A tryptophan on one helix of the target, a bacterial pilus assembly protein, marked this binding site, together with a leucine, a phenylalanine and several charged side chains. The binder was a nanobody, and all the structures and outcomes here were computed, not measured.

Target sequence: MQKTIIDSGPLIALFDGSDKYHNKVLNFIKSYKGKLITSWPVITEVSHMLDFNLQVQIDFLKWCEMGGIEVYNITQDEISNIRIMMEKYIDIPMDLANGTLMYIANKEKIKNIVSIDSDFDIYITLKKQSLNNLLKKT

Starting nanobody: QVQLVESGGGLVQVGGSLRLSCVVSGSIFGLGVMGWYRQAPGKRREMVADILTPSVTDYAGSVKGRFTISRDNAKKTSYLQMNNVKPEDTGVYYCRLWGFDDYWGQGTQVTVSS

In silico complex, binder last:
Amino acid sequence: MQKTIIDSGPLIALFDGSDKYHNKVLNFIKSYKGKLITSWPVITEVSHMLDFNLQVQIDFLKWCEMGGIEVYNITQDEISNIRIMMEKYIDIPMDLANGTLMYIANKEKIKNIVSIDSDFDIYITLKKQSLNNLLKKT
Amino acid sequence: QVQLVESGGGLVQVGGSLRLSCVVSGSIFGLGVMGWYRQAPGKRREMVADILTPSVTDYAGSVKGRFTISRDNAKKTSYLQMNNVKPEDTGVYYCRLWGFDDYWGQGTQVTVSS
């Protein structure tokens, strides 16, 4: 079963019908076969950006509960790995959400990402490859 | 085994209303996208409506404003409310569940008569 990391941008676009990328992301979700994996920092960011409508925020969380995405568990012992990665990219700043995604990709050996953010073209996994952005191939 | 069973089809007069239901039975990884497709004689199966969540829906242009898709995840059921039906709405309506896997129902006939 294919595994893919998903960033905040696509999730915000999916749940906000006025977003420029809404249709592109919706079509991707409707065609994708596999697991979508994210982190709690991403969930927090998405929920914050959907604060224009409480029912939409709740709907997003219900979708997560029903298995729309898998929320990866990151423990306190893993914070140092994320911090070190963020230090590596201090000049092309990697925020915490992006850092958690890169960490998950390395730990779980995931090669694919769904993101609107071009910074993931620059970030390199431990296998010295950038993540393959499935959204930009369309 | 996973089965999708449509119900609620039948004969309806032009301008009338009909409600289709689709129940998912069996064990699934997740509900994914639930949708309704239709096929008229001699035509390709076409999307009518689909729903990821109550906030994320999509409709064919020919049914916007007339049809409403909804879902009840606790009952593993999707609904298609068809209002102000037209002769061109005649066809076999199929329920679809996809995302993790792709499942189709057997279809239910909707016939719009004048």

Numbering runs sequentially along each chain, with no antibody scheme. In the starting model, CDR2 lay against target Leu14, Phe15 and Trp63 and hydrogen-bonded to target Asp59. Binder Asp50 and Asp58 formed salt bridges with target Lys30, which CDR3 also reached, while CDR1 rested on target Met66.

The first mutant combined G30A and S55N. Binder Gly30 in CDR1 had grazed target Met66, and Ser55 in CDR2 had hydrogen-bonded to target Asp59 through both backbone and side chain. The pair was predicted to bind worse. No reliable pose emerged, though the longer asparagine may have fitted the serine's bonding geometry poorly.

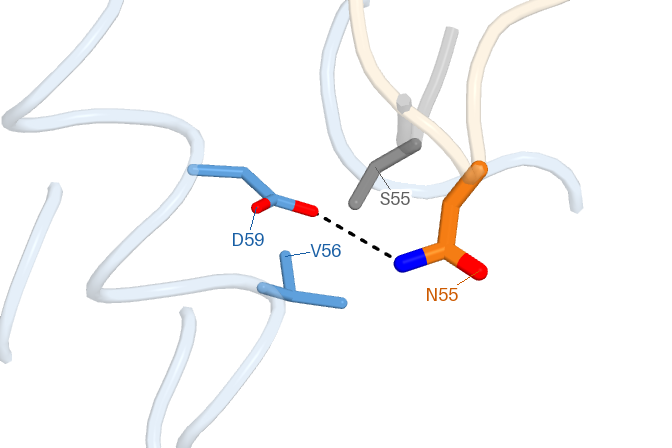
S55N near target Val56 and Asp59, with the old side chain gray, the new one orange and target residues blue. Dashes in these pictures mark polar contacts in a single prediction; the text follows the consensus of the predictions, so the two can differ.

L52V and T53N changed two CDR2 residues that had covered target Trp63, with the leucine also touching target Leu14 and Ile29, and the threonine target Phe15. This was predicted to destabilize the complex severely. The placement was uncertain, but shorter or more polar side chains would plausibly cover that hydrophobic patch less well.

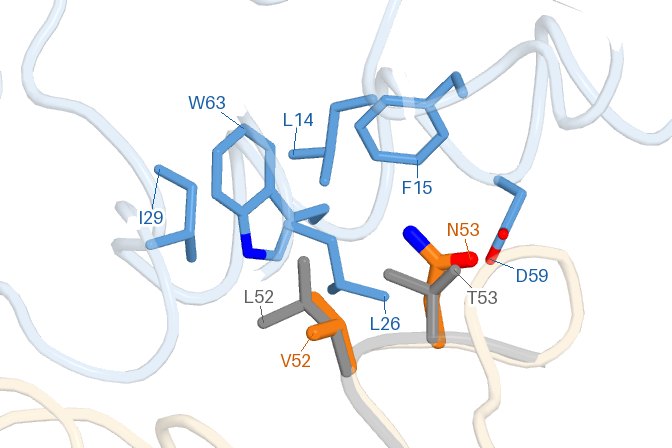
L52V and T53N laid onto the earlier pose, near target Leu14, Phe15 and Trp63.

G30A was then tried alone, at the glycine that had brushed target Met66. It was predicted to bind better and became the parent sequence, which implicated S55N in the earlier loss. The contacts did not explain the gain: alanine still hardly reached the methionine, and binder Asp58 and Trp98 lost their polar bonds to target Lys30.

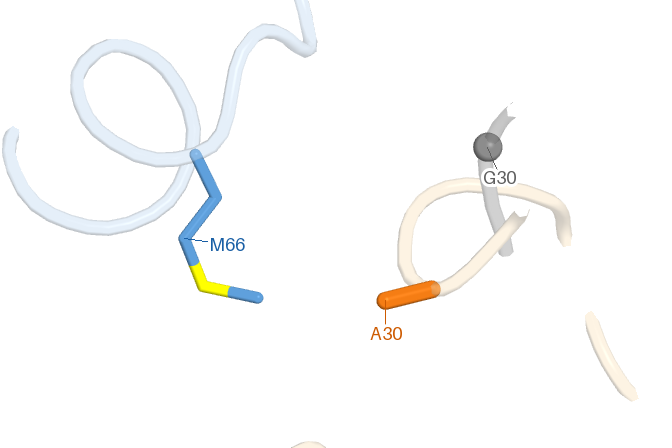
G30A beside target Met66, with the old binder laid onto the new pose.

The next mutant carried L31T and V56F. Binder Leu31 in CDR1 had rested on target Met66 and Gly67, and binder Val56 in CDR2 on target Leu14 and Phe15. Predicted binding was far worse, with no dependable pose. The ring may have been too large for the valine's place.

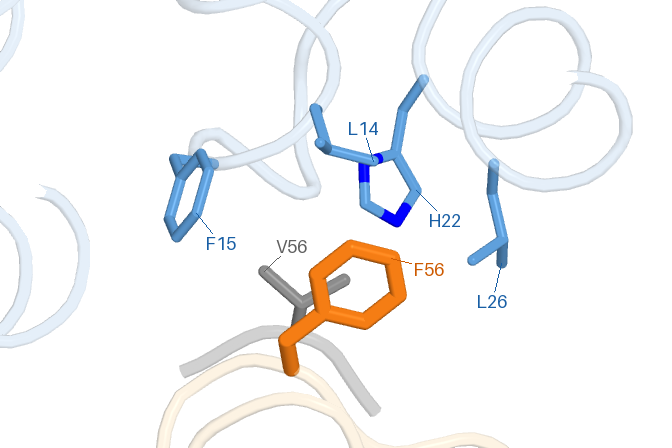
V56F near target Leu14, Phe15, His22 and Leu26.

L52A shortened the leucine lying against target Leu14 and Trp63, while F100Y altered a CDR3 residue that had skimmed target Lys33. Together they were predicted to destabilize the complex greatly. Lost hydrophobic packing seemed a likely cause, although there was no trustworthy model to inspect.

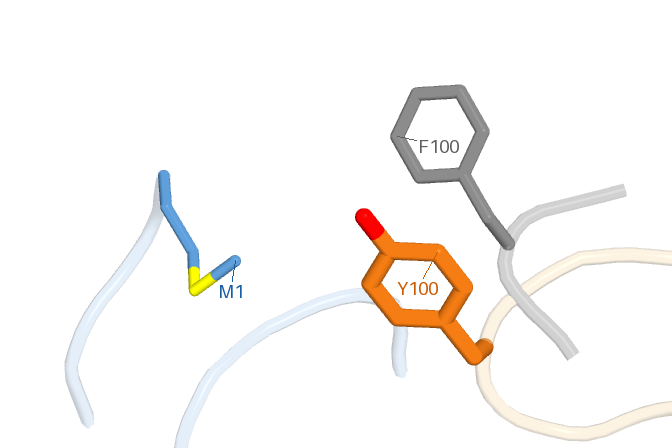
F100Y laid onto the earlier pose, near target Met1.

S55T and G99L replaced the serine bonded to target Asp59 and a CDR3 glycine whose backbone had bonded to target Lys33. The mutant was predicted to bind much worse and could not be placed reliably. Added bulk at either position might have disrupted those hydrogen bonds.

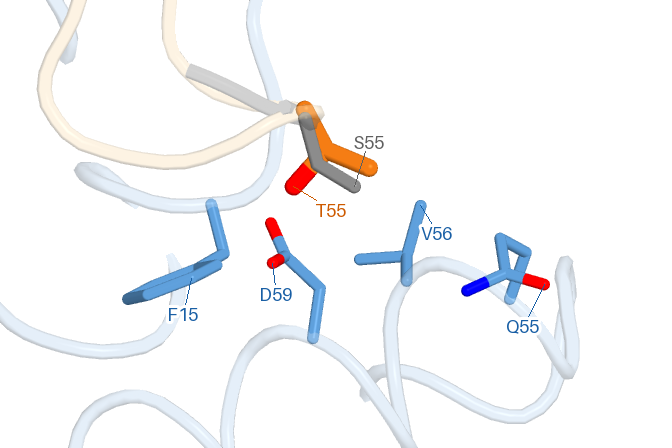
S55T laid onto the earlier pose, near target Phe15 and Asp59.

L31I came with W98Q, changing the leucine on target Met66 and Gly67 and the CDR3 tryptophan on target Lys30. Predicted binding was essentially unchanged, so the parent sequence stayed. Both replacements kept those contacts, and the isoleucine also reached target Gly68. Binder Asp101 gained a salt bridge to target Lys33, perhaps offsetting a hydrogen bond lost between binder Thr53 and target Asp59.

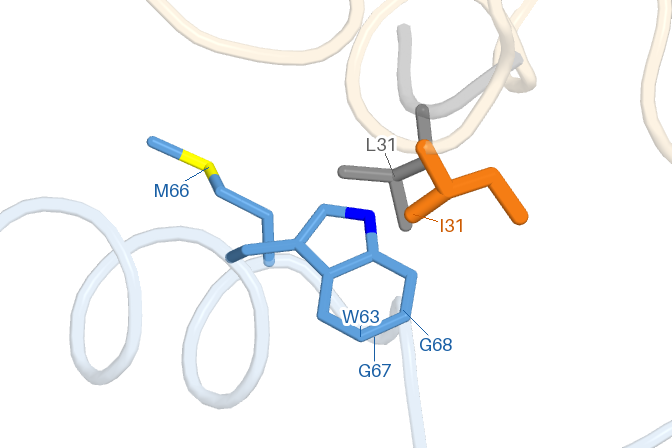
L31I near target Trp63, Met66, Gly67 and Gly68.

S55H and G99W put rings at the positions that had hydrogen-bonded to target Asp59 and Lys33. A large destabilization was predicted. With no clear pose, crowding at one or both of these small residues was only a reasonable guess.

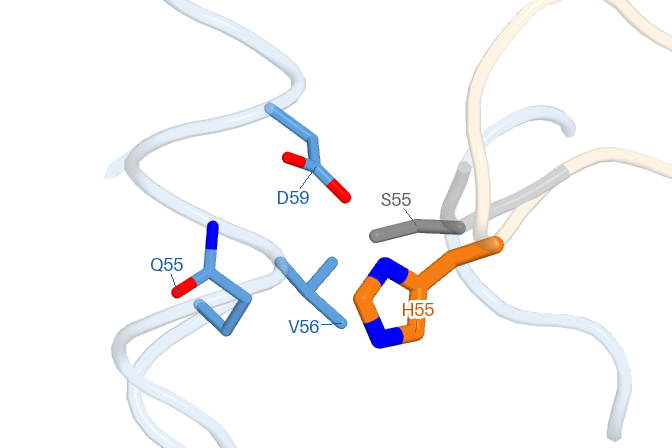
S55H near target Gln55, Val56 and Asp59.

L31I was next paired with S55G, at the residues contacting target Met66 and Gly67 and target Asp59, respectively. This mutant was predicted to bind far worse, and its pose was unresolved. Since L31I had been tolerated earlier, the missing serine hydroxyl was the likelier cause.

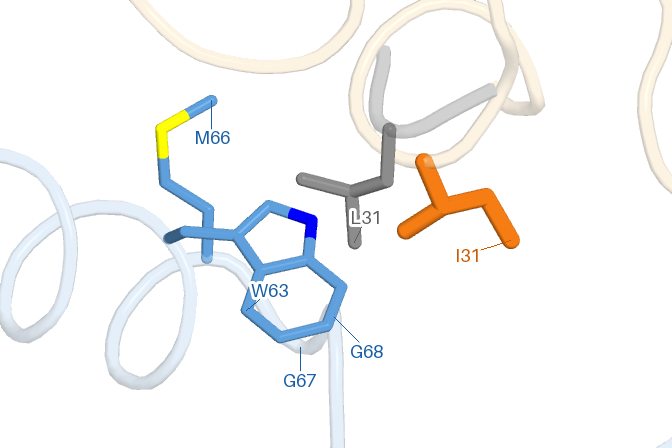
L31I laid onto the earlier pose, near target Met66 and Gly67.

L31G alone removed the side chain lying on target Met66 and Gly67. It left predicted stability about the same and was not kept. The glycine backbone hydrogen-bonded to target Trp63 and to the backbone of target Met66, while binder Phe29 and Ala30 settled onto target Gly67 and Met66. Closer approach of the loop apparently made up for the leucine.

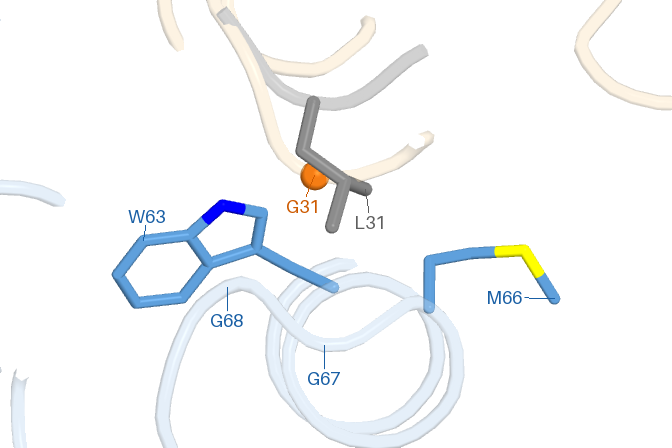
L31G near target Trp63, Met66 and Gly67.

Another mutant joined L31V, at the contact with target Met66 and Gly67, to V56Y, at the contact with target Leu14 and Phe15. It was predicted to destabilize the complex sharply. No convincing pose was found, but binder position 31 had tolerated other changes, so suspicion fell on the bulky tyrosine.

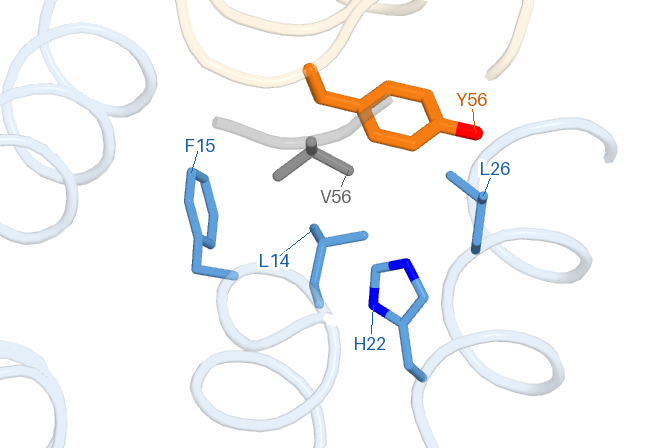
V56Y near target Leu14, Phe15, His22 and Leu26.

V33L and F100D changed a CDR1 valine touching target Lys30 and the phenylalanine grazing target Lys33. The mutant was predicted to stabilize the complex and became the parent sequence. Binder Leu33 kept the lysine contact, and Asp100 hydrogen-bonded to the backbone of target Gly34. Binder Asp58 met target Leu26 and regained its salt bridge to target Lys30, while binder Trp98 traded packing on that lysine for a bond to its backbone. The added polar contacts probably helped.

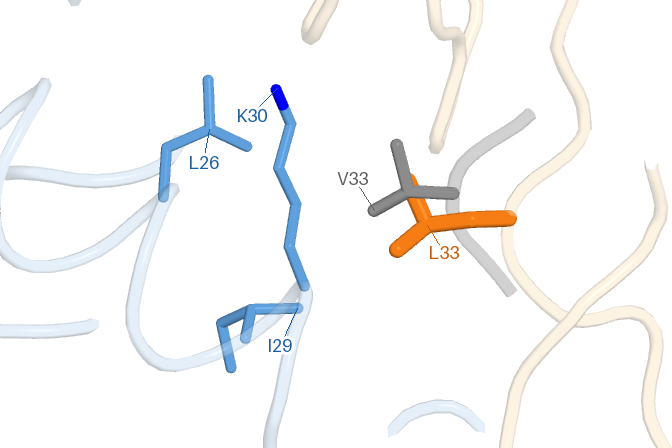
V33L near target Leu26, Ile29 and Lys30.

L52F and P54S altered the CDR2 leucine, now against target Ile29 and Trp63, and a proline just reaching target Asp59. Much worse binding was predicted, without a credible pose. The ring may have overfilled the space, or losing proline may have loosened the loop.

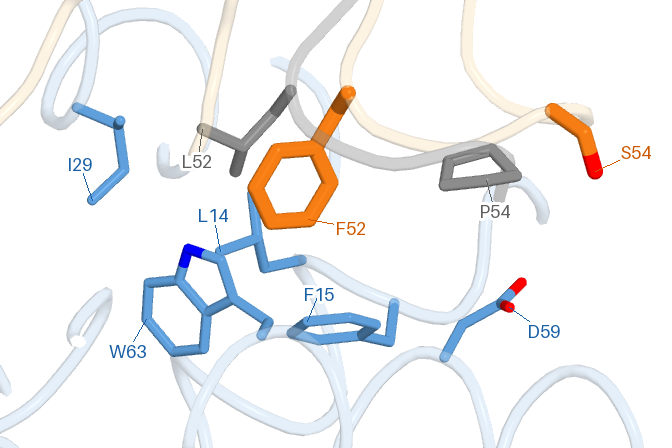
L52F and P54S near target Ile29, Asp59 and Trp63.

D100F reverted the aspartate bonded to the backbone of target Gly34. This was predicted to destabilize the complex. Phenylalanine lay against target Met1 and Gly34, but binder Gly99 lost its bond to target Lys33, suggesting that hydrogen bonding suited this target loop better than hydrophobic contact.

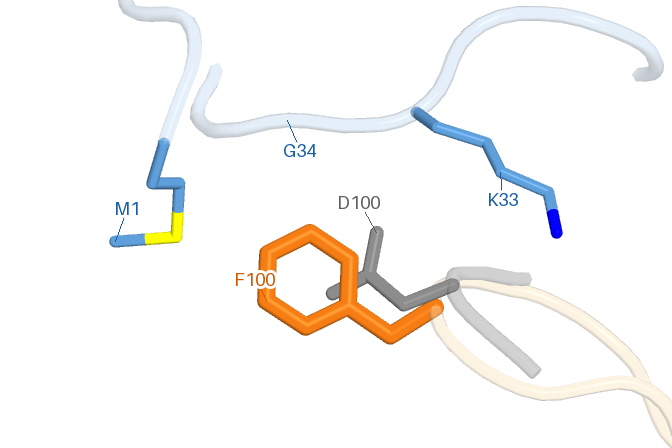
D100F near target Met1, Lys33 and Gly34.

L33Y and G99E replaced the leucine on target Lys30 and the glycine bonded to target Lys33. The pair was predicted to bind far worse. Tyrosine spread over target Leu26, Ile29 and Lys30, and glutamate kept the backbone bond. However, binder Asp50 lost its packing on target Lys30 and binder Asp100 its bond to target Gly34, so the larger side chains may have displaced their neighbours.

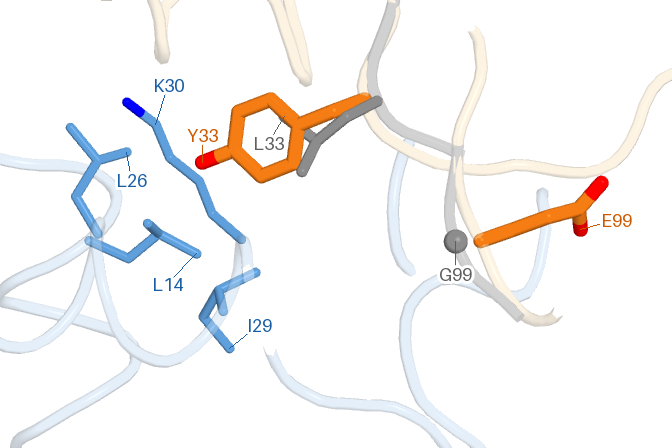
L33Y and G99E, with target Leu26, Ile29 and Lys30.

S55T and V56H changed the adjacent CDR2 residues that had held target Asp59 and covered target Leu14 and Phe15. They were predicted to destabilize the complex heavily, and the pose was uncertain. Threonine's methyl might have misaligned the hydroxyl, or histidine might have been too large and polar for the patch.

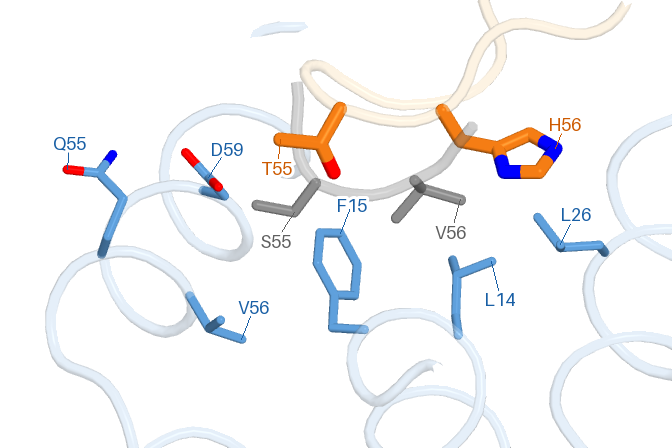
S55T and V56H near target Leu14, Phe15 and Asp59.

V56M changed only the binder valine against target Leu14 and Phe15. It was predicted to bind much worse. No reliable contacts could be read, but the result suggested that even a flexible hydrophobic chain could not replace valine's compact, branched shape.

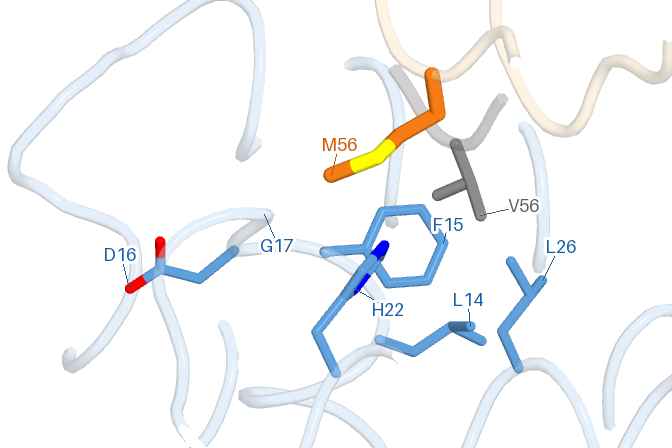
V56M near target Leu14, Phe15, His22 and Leu26.

L31G was combined with W98V, replacing the leucine on target Met66 and the tryptophan bonded to the backbone of target Lys30. This mutant was predicted to bind better and was kept. Binder Gly31 again bonded to target Trp63 and Met66, and binder Ala30 packed against that methionine, while the valine only brushed target Ile29, Lys30 and Tyr32. Binder Arg96 took over the tryptophan's hydrogen bond, and binder Gly99 switched from target Lys33 to the backbone of target Gly34, which binder Asp100 released. Smaller residues may have let both loops reseat, but neither edit was tested alone on this parent sequence.

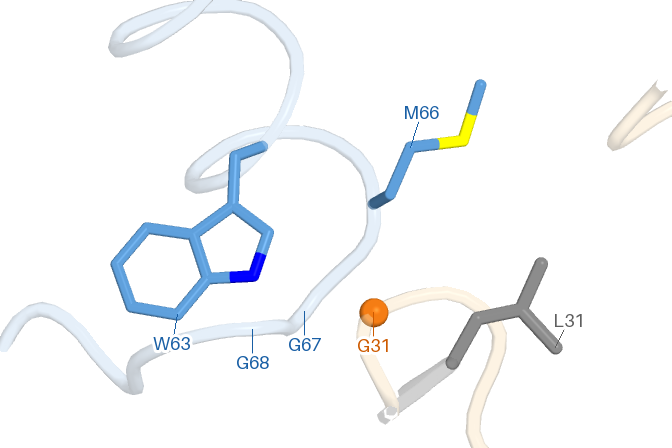
L31G near target Trp63 and Met66, with the old binder laid onto the new pose.

That mutant was the best overall, carrying G30A, L31G, V33L, W98V and F100D. It was predicted to bind far better than the start, with moderate confidence in the modelled interface.

Final nanobody: QVQLVESGGGLVQVGGSLRLSCVVSGSIFAGGLMGWYRQAPGKRREMVADILTPSVTDYAGSVKGRFTISRDNAKKTSYLQMNNVKPEDTGVYYCRLVGDDDYWGQGTQVTVSS

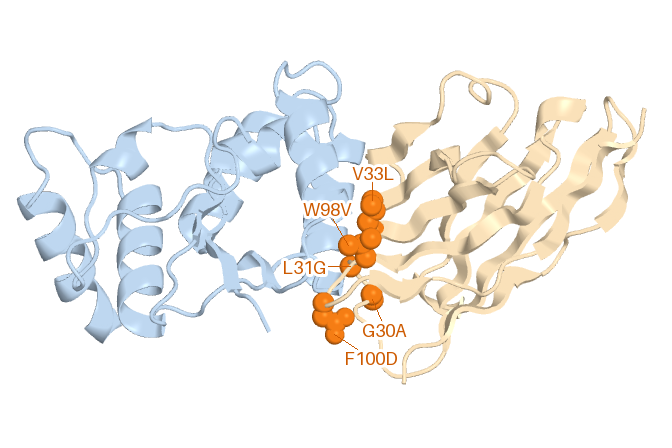
The final complex, with the target pale blue, the binder pale orange and side chains differing from the start as orange spheres.

Overall, the predictions favored an intact CDR2 on the binder: medium or compact side chains at Leu52, Thr53 and Val56 against target Leu14, Phe15 and Trp63, a small hydroxyl at Ser55 for target Asp59, and acidic Asp50 and Asp58 for target Lys30. Around that core, they favored small binder residues at 30 and 31 beside target Met66, an aliphatic residue at 33, and a CDR3 able to hydrogen-bond to the target backbone, with glycine at 99 and aspartate over phenylalanine at 100. Tryptophan at binder position 98 was dispensable. The binder edits to avoid, mostly inferred from paired changes, were replacing Ser55, resizing Leu52, and enlarging Val56 or Gly99.